Side-chain changes in a minibinder against tubulin-specific chaperone A

The target was tubulin-specific chaperone A from Microbotryomycetes: MDAHQRQLSIKTGVVSRLRKELEAYRVEAETTRGEVTKMEEAQADEYEIRQRKRVLAETERMIPDSEQRLAKAVDDLEDAMEAAEDTHAESDEYKKAAEAVKTAPRPE

The starting design was an 83-residue minibinder: MSEEEEKLLKKMKKELSKKAEKLFSLIKKEVKDPKKRGKALQKFYDSVTEIAEIMFAGDKEKFKEKLKELVEETKEDIKKANQ

Here is the predicted structure of the unmutated complex.
């Protein structure tokens, strides 16, 4: 396997794993937001609500970091694709990389 | 690449993918603090990338050693993150 194929495969894997990380944080933030809302509606103890909001804030801080790392990984993969385009555009590795780039969530 | 080398690479890819998915799920499940979980995942992903480079370089013995280390280190990192 030549250097282009190796780089495409490695960088596609990085994008895939960071995509899973970002989705997990987004789901956790949504879930935790719902928990805070339910606690407020139930008039739960104010200390318990503050602690849950603290967890929410920490989760929300992870999202921009995860987005930034994913965006860099997508840029790196796009660079590897450009370098491999002339010789590997029809390869399975290139096609998988293109799909990963196409479907990767991007920040607004 | 020979047929033997292709079969070995396919086997190593499958083994790495299966173990990585399992450990990823374990980190998500077991590390409750989002900041500590993020740090554990960053280290985990860096290790997976290193192992993939070793795999594609064809170093079978080092791949097996590093994959074992990944499993052990990830479990230790989970334990530390929860203390």

All structures and changes in binding were computed predictions, not laboratory measurements.

With M1F present, the binder's hold on the target was predicted to loosen. Neither the starting design nor this candidate, altered in its N-terminal loop, could be placed reliably on the target, so no contact explained the decline.

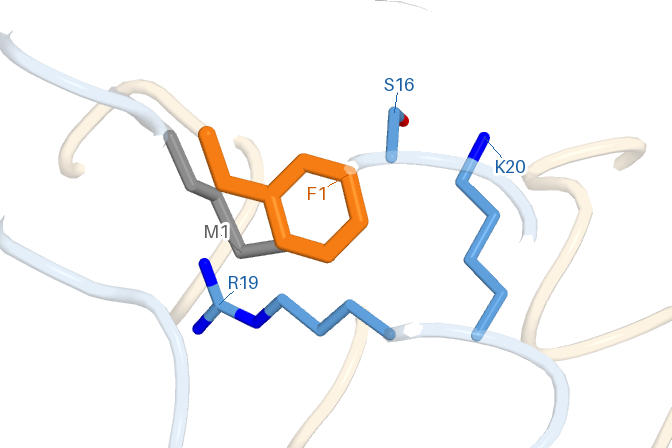
M1F near target Ser16, Arg19 and Lys20, with the old binder laid onto the new pose (old side chain gray, new one orange, target residues blue). The close-ups each come from a single predicted structure, whose polar contacts are dashed; the discussion ignores those that don't recur across predictions.

The E21I variant seemed, in the prediction, to bind less strongly than the running best, still the starting design. A branched hydrocarbon replaced an acid in the binder's first helix, and the binding arrangement remained uncertain.

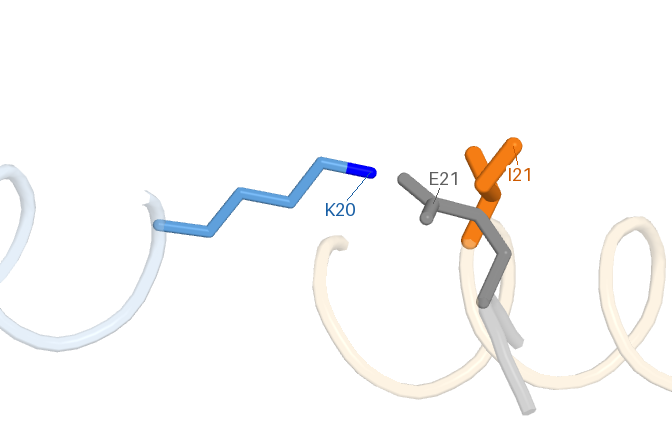
E21I beside target Lys20.

After F56L, the binder was expected to bind more loosely. Its second helix lost an aromatic ring, but without a dependable model of the complex, the cost could not be traced to a contact.

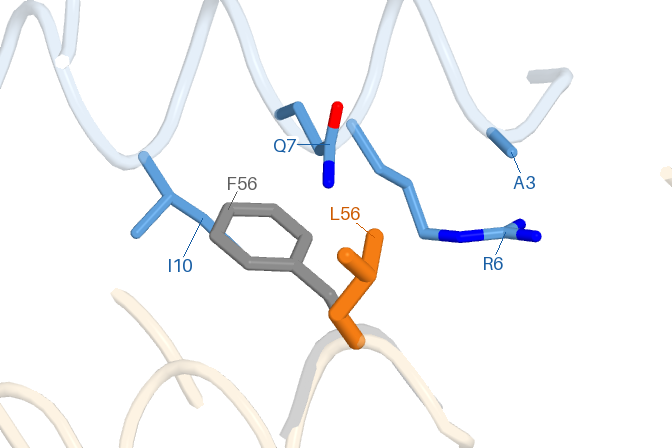
F56L near target Arg6, Gln7 and Ile10, with the old binder laid onto the new pose.

When E21H was present, the predicted hold weakened. Like isoleucine, histidine at binder position 21 fared worse than glutamate and left the placement unresolved.

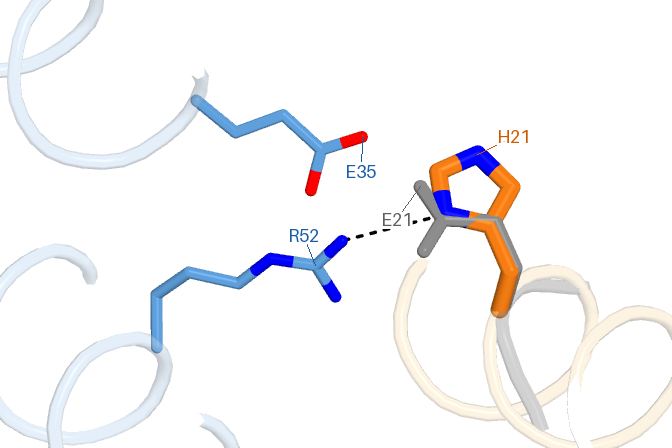
E21H near target Glu35 and Arg52, with the old binder laid onto the new pose.

The R37Y candidate appeared, as modelled, to bind less strongly than the running best. Exchanging a positive charge for an aromatic ring in the binder's second helix gave no trustworthy contacts to interpret, and the starting design was retained.

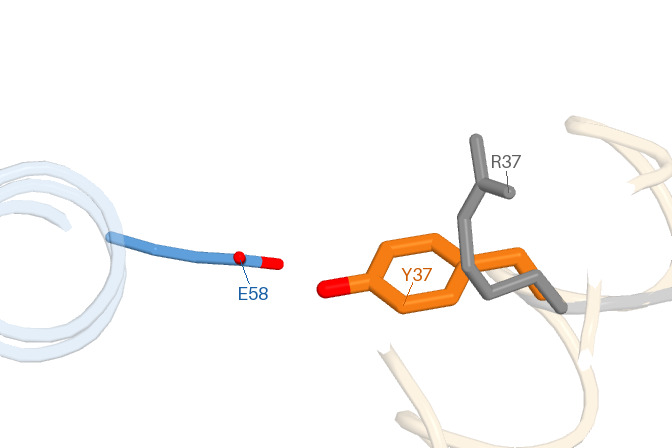
R37Y near target Glu58, with the old binder laid onto the new pose.

After Y45Q, the binder was predicted to bind far more tightly. It now took a defined position, in which Gln45, midway along its second helix, lay against target Arg17 and formed a hydrogen bond with it. The bulky tyrosine may have obstructed a site that suited a smaller polar group. This candidate became the running best.

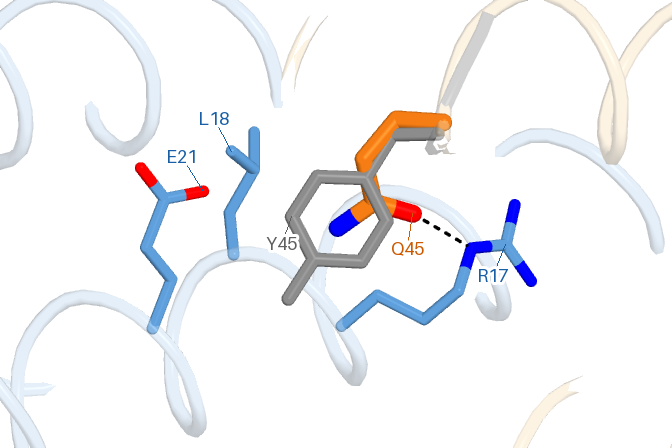
Y45Q with target Arg17, Leu18 and Glu21.

With R37P added, the computed hold loosened greatly. Binder Arg37 had formed a salt bridge with target Glu28, whereas the proline variant had no reliable placement. Proline removed the charge and, lacking a backbone amide hydrogen, may also have distorted the helix.

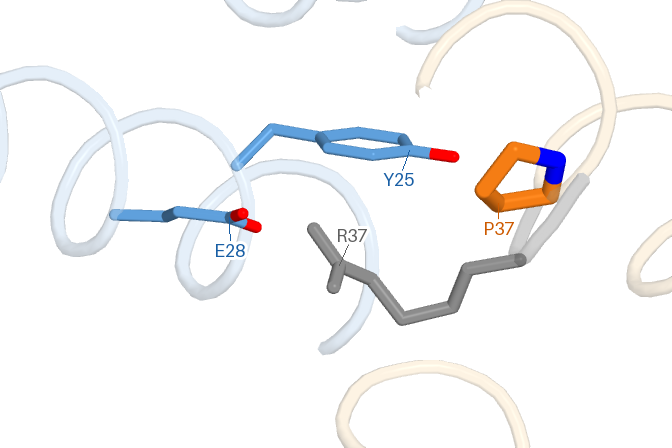
R37P with target Tyr25 and Glu28.

The L9M variant seemed to match the running best in predicted strength and was not carried forward. Leu9, in the binder's first helix, had only grazed target Met1, and its replacement made no lasting contact. Binder Thr49 and Ala52 gained packing against target Ile10, without evident benefit.

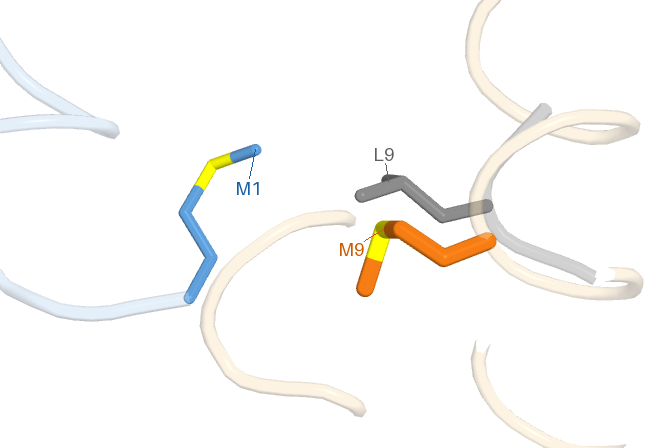
L9M beside target Met1.

After V48K, binding was expected to be much looser. Val48, in the binder's second helix, had rested against target Arg17, and with lysine the complex became ill-defined. A long, positive side chain was probably repelled by the arginine that the compact valine had supported.

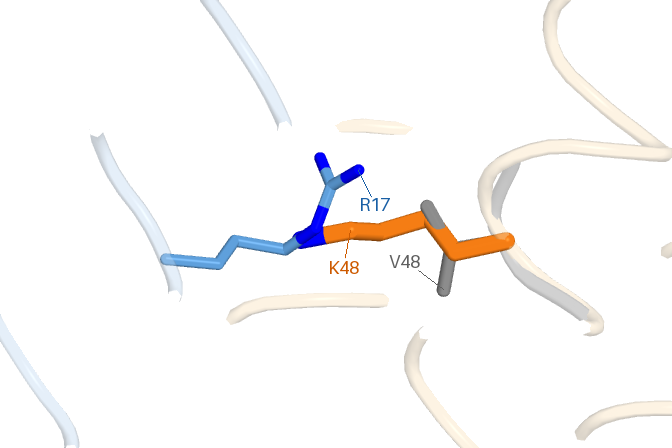
V48K beside target Arg17, with the variant laid onto the earlier pose.

In the presence of P34N, the modelled hold slackened sharply. Pro34, at the start of the binder's second helix, had packed against target Glu58 and Thr59 while its backbone formed a hydrogen bond with target Tyr25. The asparagine variant could not be positioned with confidence, suggesting that the rigid ring mattered for fit or backbone shape.

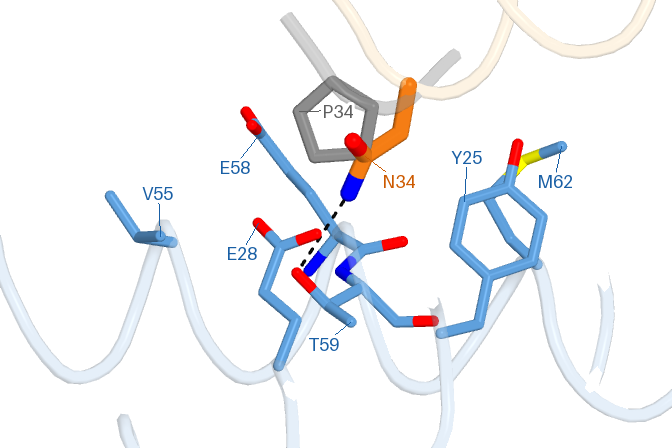
P34N with target Tyr25, Glu58, Thr59 and Met62.

By computation, the R37L variant appeared to bind less strongly than the running best. The salt bridge to target Glu28 gave way to a marginal contact with target Tyr25, and binder Gln42 lost its packing against target Arg69. Because leucine suits helices, the result pointed to a role for the arginine's charge and reach.

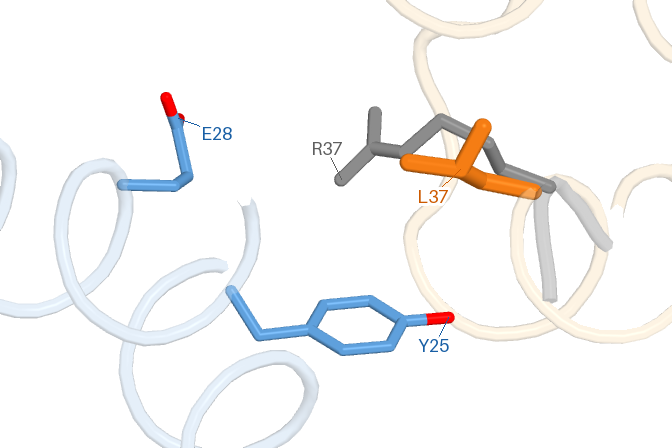
R37L with target Tyr25 and Glu28.

After Q42Y, the binder was predicted to bind far more loosely. Both glutamine and tyrosine at this second-helix position lay against target Arg69, so the contacts did not account for the loss.

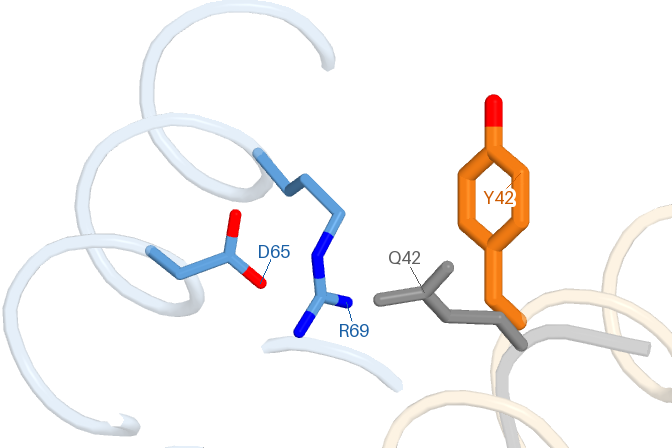
Q42Y with target Asp65 and Arg69.

With Q42D in place, the hold was expected to loosen. Binder Asp42 formed a salt bridge with target Arg69, where glutamine had simply packed, but it also sat near the negative target Glu21. Elsewhere, binder Lys13 paired with target Glu93, and binder Gln45 gained packing against target Val14 and a hydrogen bond to its backbone. Repulsion between the acids may have outweighed these additions.

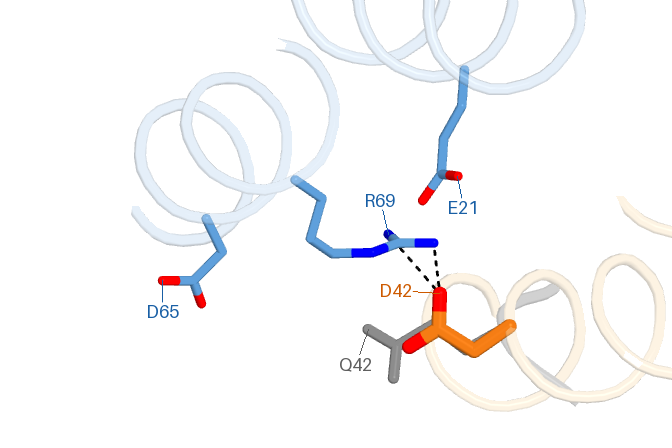
Q42D with target Glu21, Asp65 and Arg69.

The P34Y candidate seemed, in the model, to bind much less strongly than the running best. Proline's fit against target Tyr25, Glu58 and Thr59 was replaced by an uncertain arrangement. A large aromatic residue thus fared as poorly as a small polar one, consistent with a preference for proline itself.

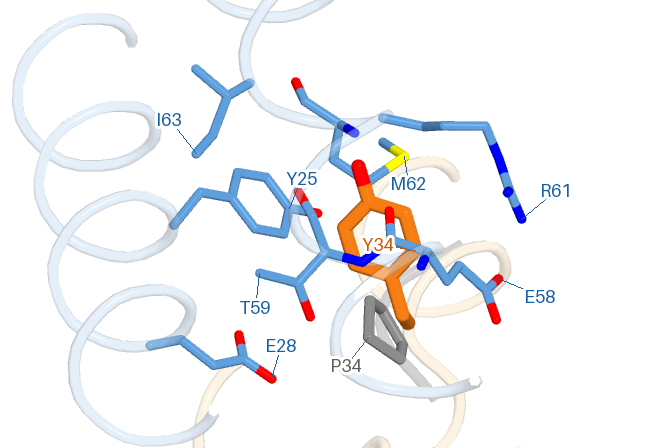
P34Y near target Tyr25, Glu58 and Thr59, with the variant laid onto the earlier pose.

After A52V, predicted binding was far looser. Ala52, in the binder's second helix, had only brushed target Ile10, yet valine left the binder without a settled position. There may have been too little room for a branched side chain, or valine's lower helix propensity may have been responsible.

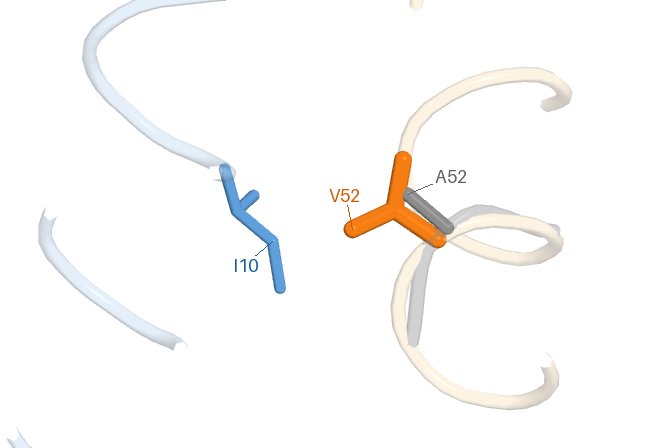
A52V beside target Ile10, with the variant laid onto the earlier pose.

Once Q45D was present, the computed hold tightened greatly. Binder Asp45 kept the packing against target Arg17 and replaced glutamine's hydrogen bond with a salt bridge, while binder Thr49 gained a hydrogen bond to the same arginine. A short acid apparently complemented this positive group better than either the amide or the original ring. This candidate became the running best.

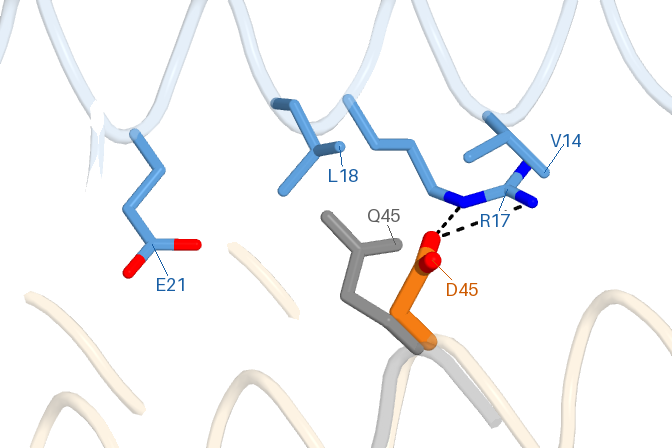
Q45D with target Val14, Arg17, Leu18 and Glu21.

The L41Y variant appeared, as predicted by the model, to bind more strongly than the running best. Leu41, in the binder's second helix, had leaned on target Glu21, whereas tyrosine reached both Glu21 and Tyr25 of the target. Binder Asp45 lost its packing against target Arg17 but kept the salt bridge. The broader ring probably covered more of the target helix, and the change was carried forward.

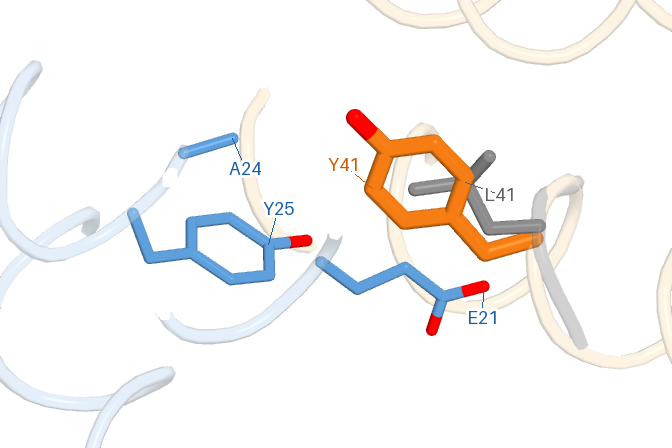
L41Y with target Glu21, Ala24 and Tyr25.

After Y41H, the binder was expected to bind much more loosely. Histidine scarcely reached target Glu21 and no longer packed against target Tyr25. Since leucine had also packed at this site, size and nonpolar surface seemed to matter more than aromatic character alone.

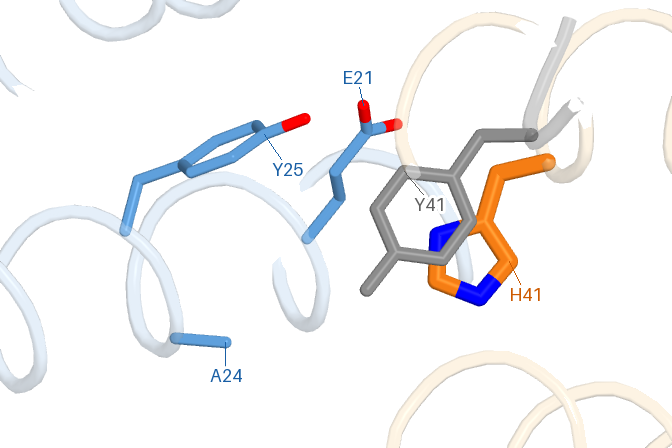
Y41H with target Glu21, Ala24 and Tyr25.

The best design overall was L41Y+Y45D relative to the start, with a confidently modelled interface and far stronger predicted binding: MSEEEEKLLKKMKKELSKKAEKLFSLIKKEVKDPKKRGKAYQKFDDSVTEIAEIMFAGDKEKFKEKLKELVEETKEDIKKANQ

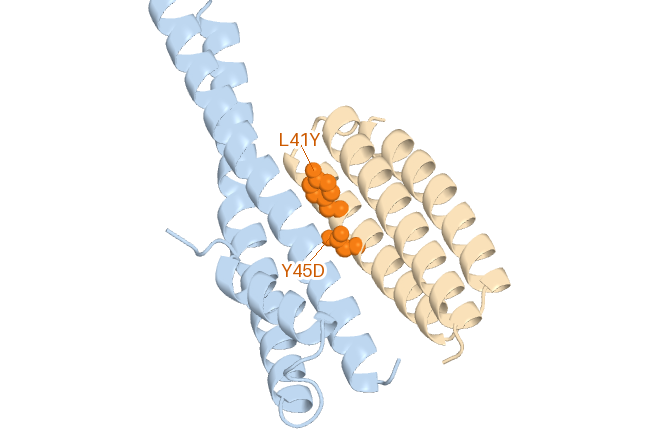
The whole final complex, with the target pale blue, the binder pale orange and the side chains of L41Y+Y45D as orange spheres.

The predictions favored an interface carried mainly by the binder's second helix. At target Arg17, they preferred a short acid at binder position 45, despite the nearby target Glu21, accompanied by compact, nonpolar Val48 and hydrogen-bonding Thr49. At binder position 41, they favored a large ring spanning target Glu21 and Tyr25. They also favored keeping binder Arg37 opposite target Glu28, neutral Gln42 over tyrosine or aspartate, small Ala52, and rigid Pro34 against target Glu58 and Thr59.

Other contacts in the final model were less well tested. Binder Phe56 lay against target Met1, Arg6, Ser9 and Ile10, but was varied only before the binder had a defined position. Binder Phe24, against target Lys20 and Glu21, and binder Gly38, whose backbone formed a hydrogen bond with target Tyr25, were never varied. In the binder, the predictions argued against replacing Pro34 or Arg37, and against tyrosine at 42 or 45, an acid at 42, histidine at 41, a positive charge at 48 and a branched side chain at 52.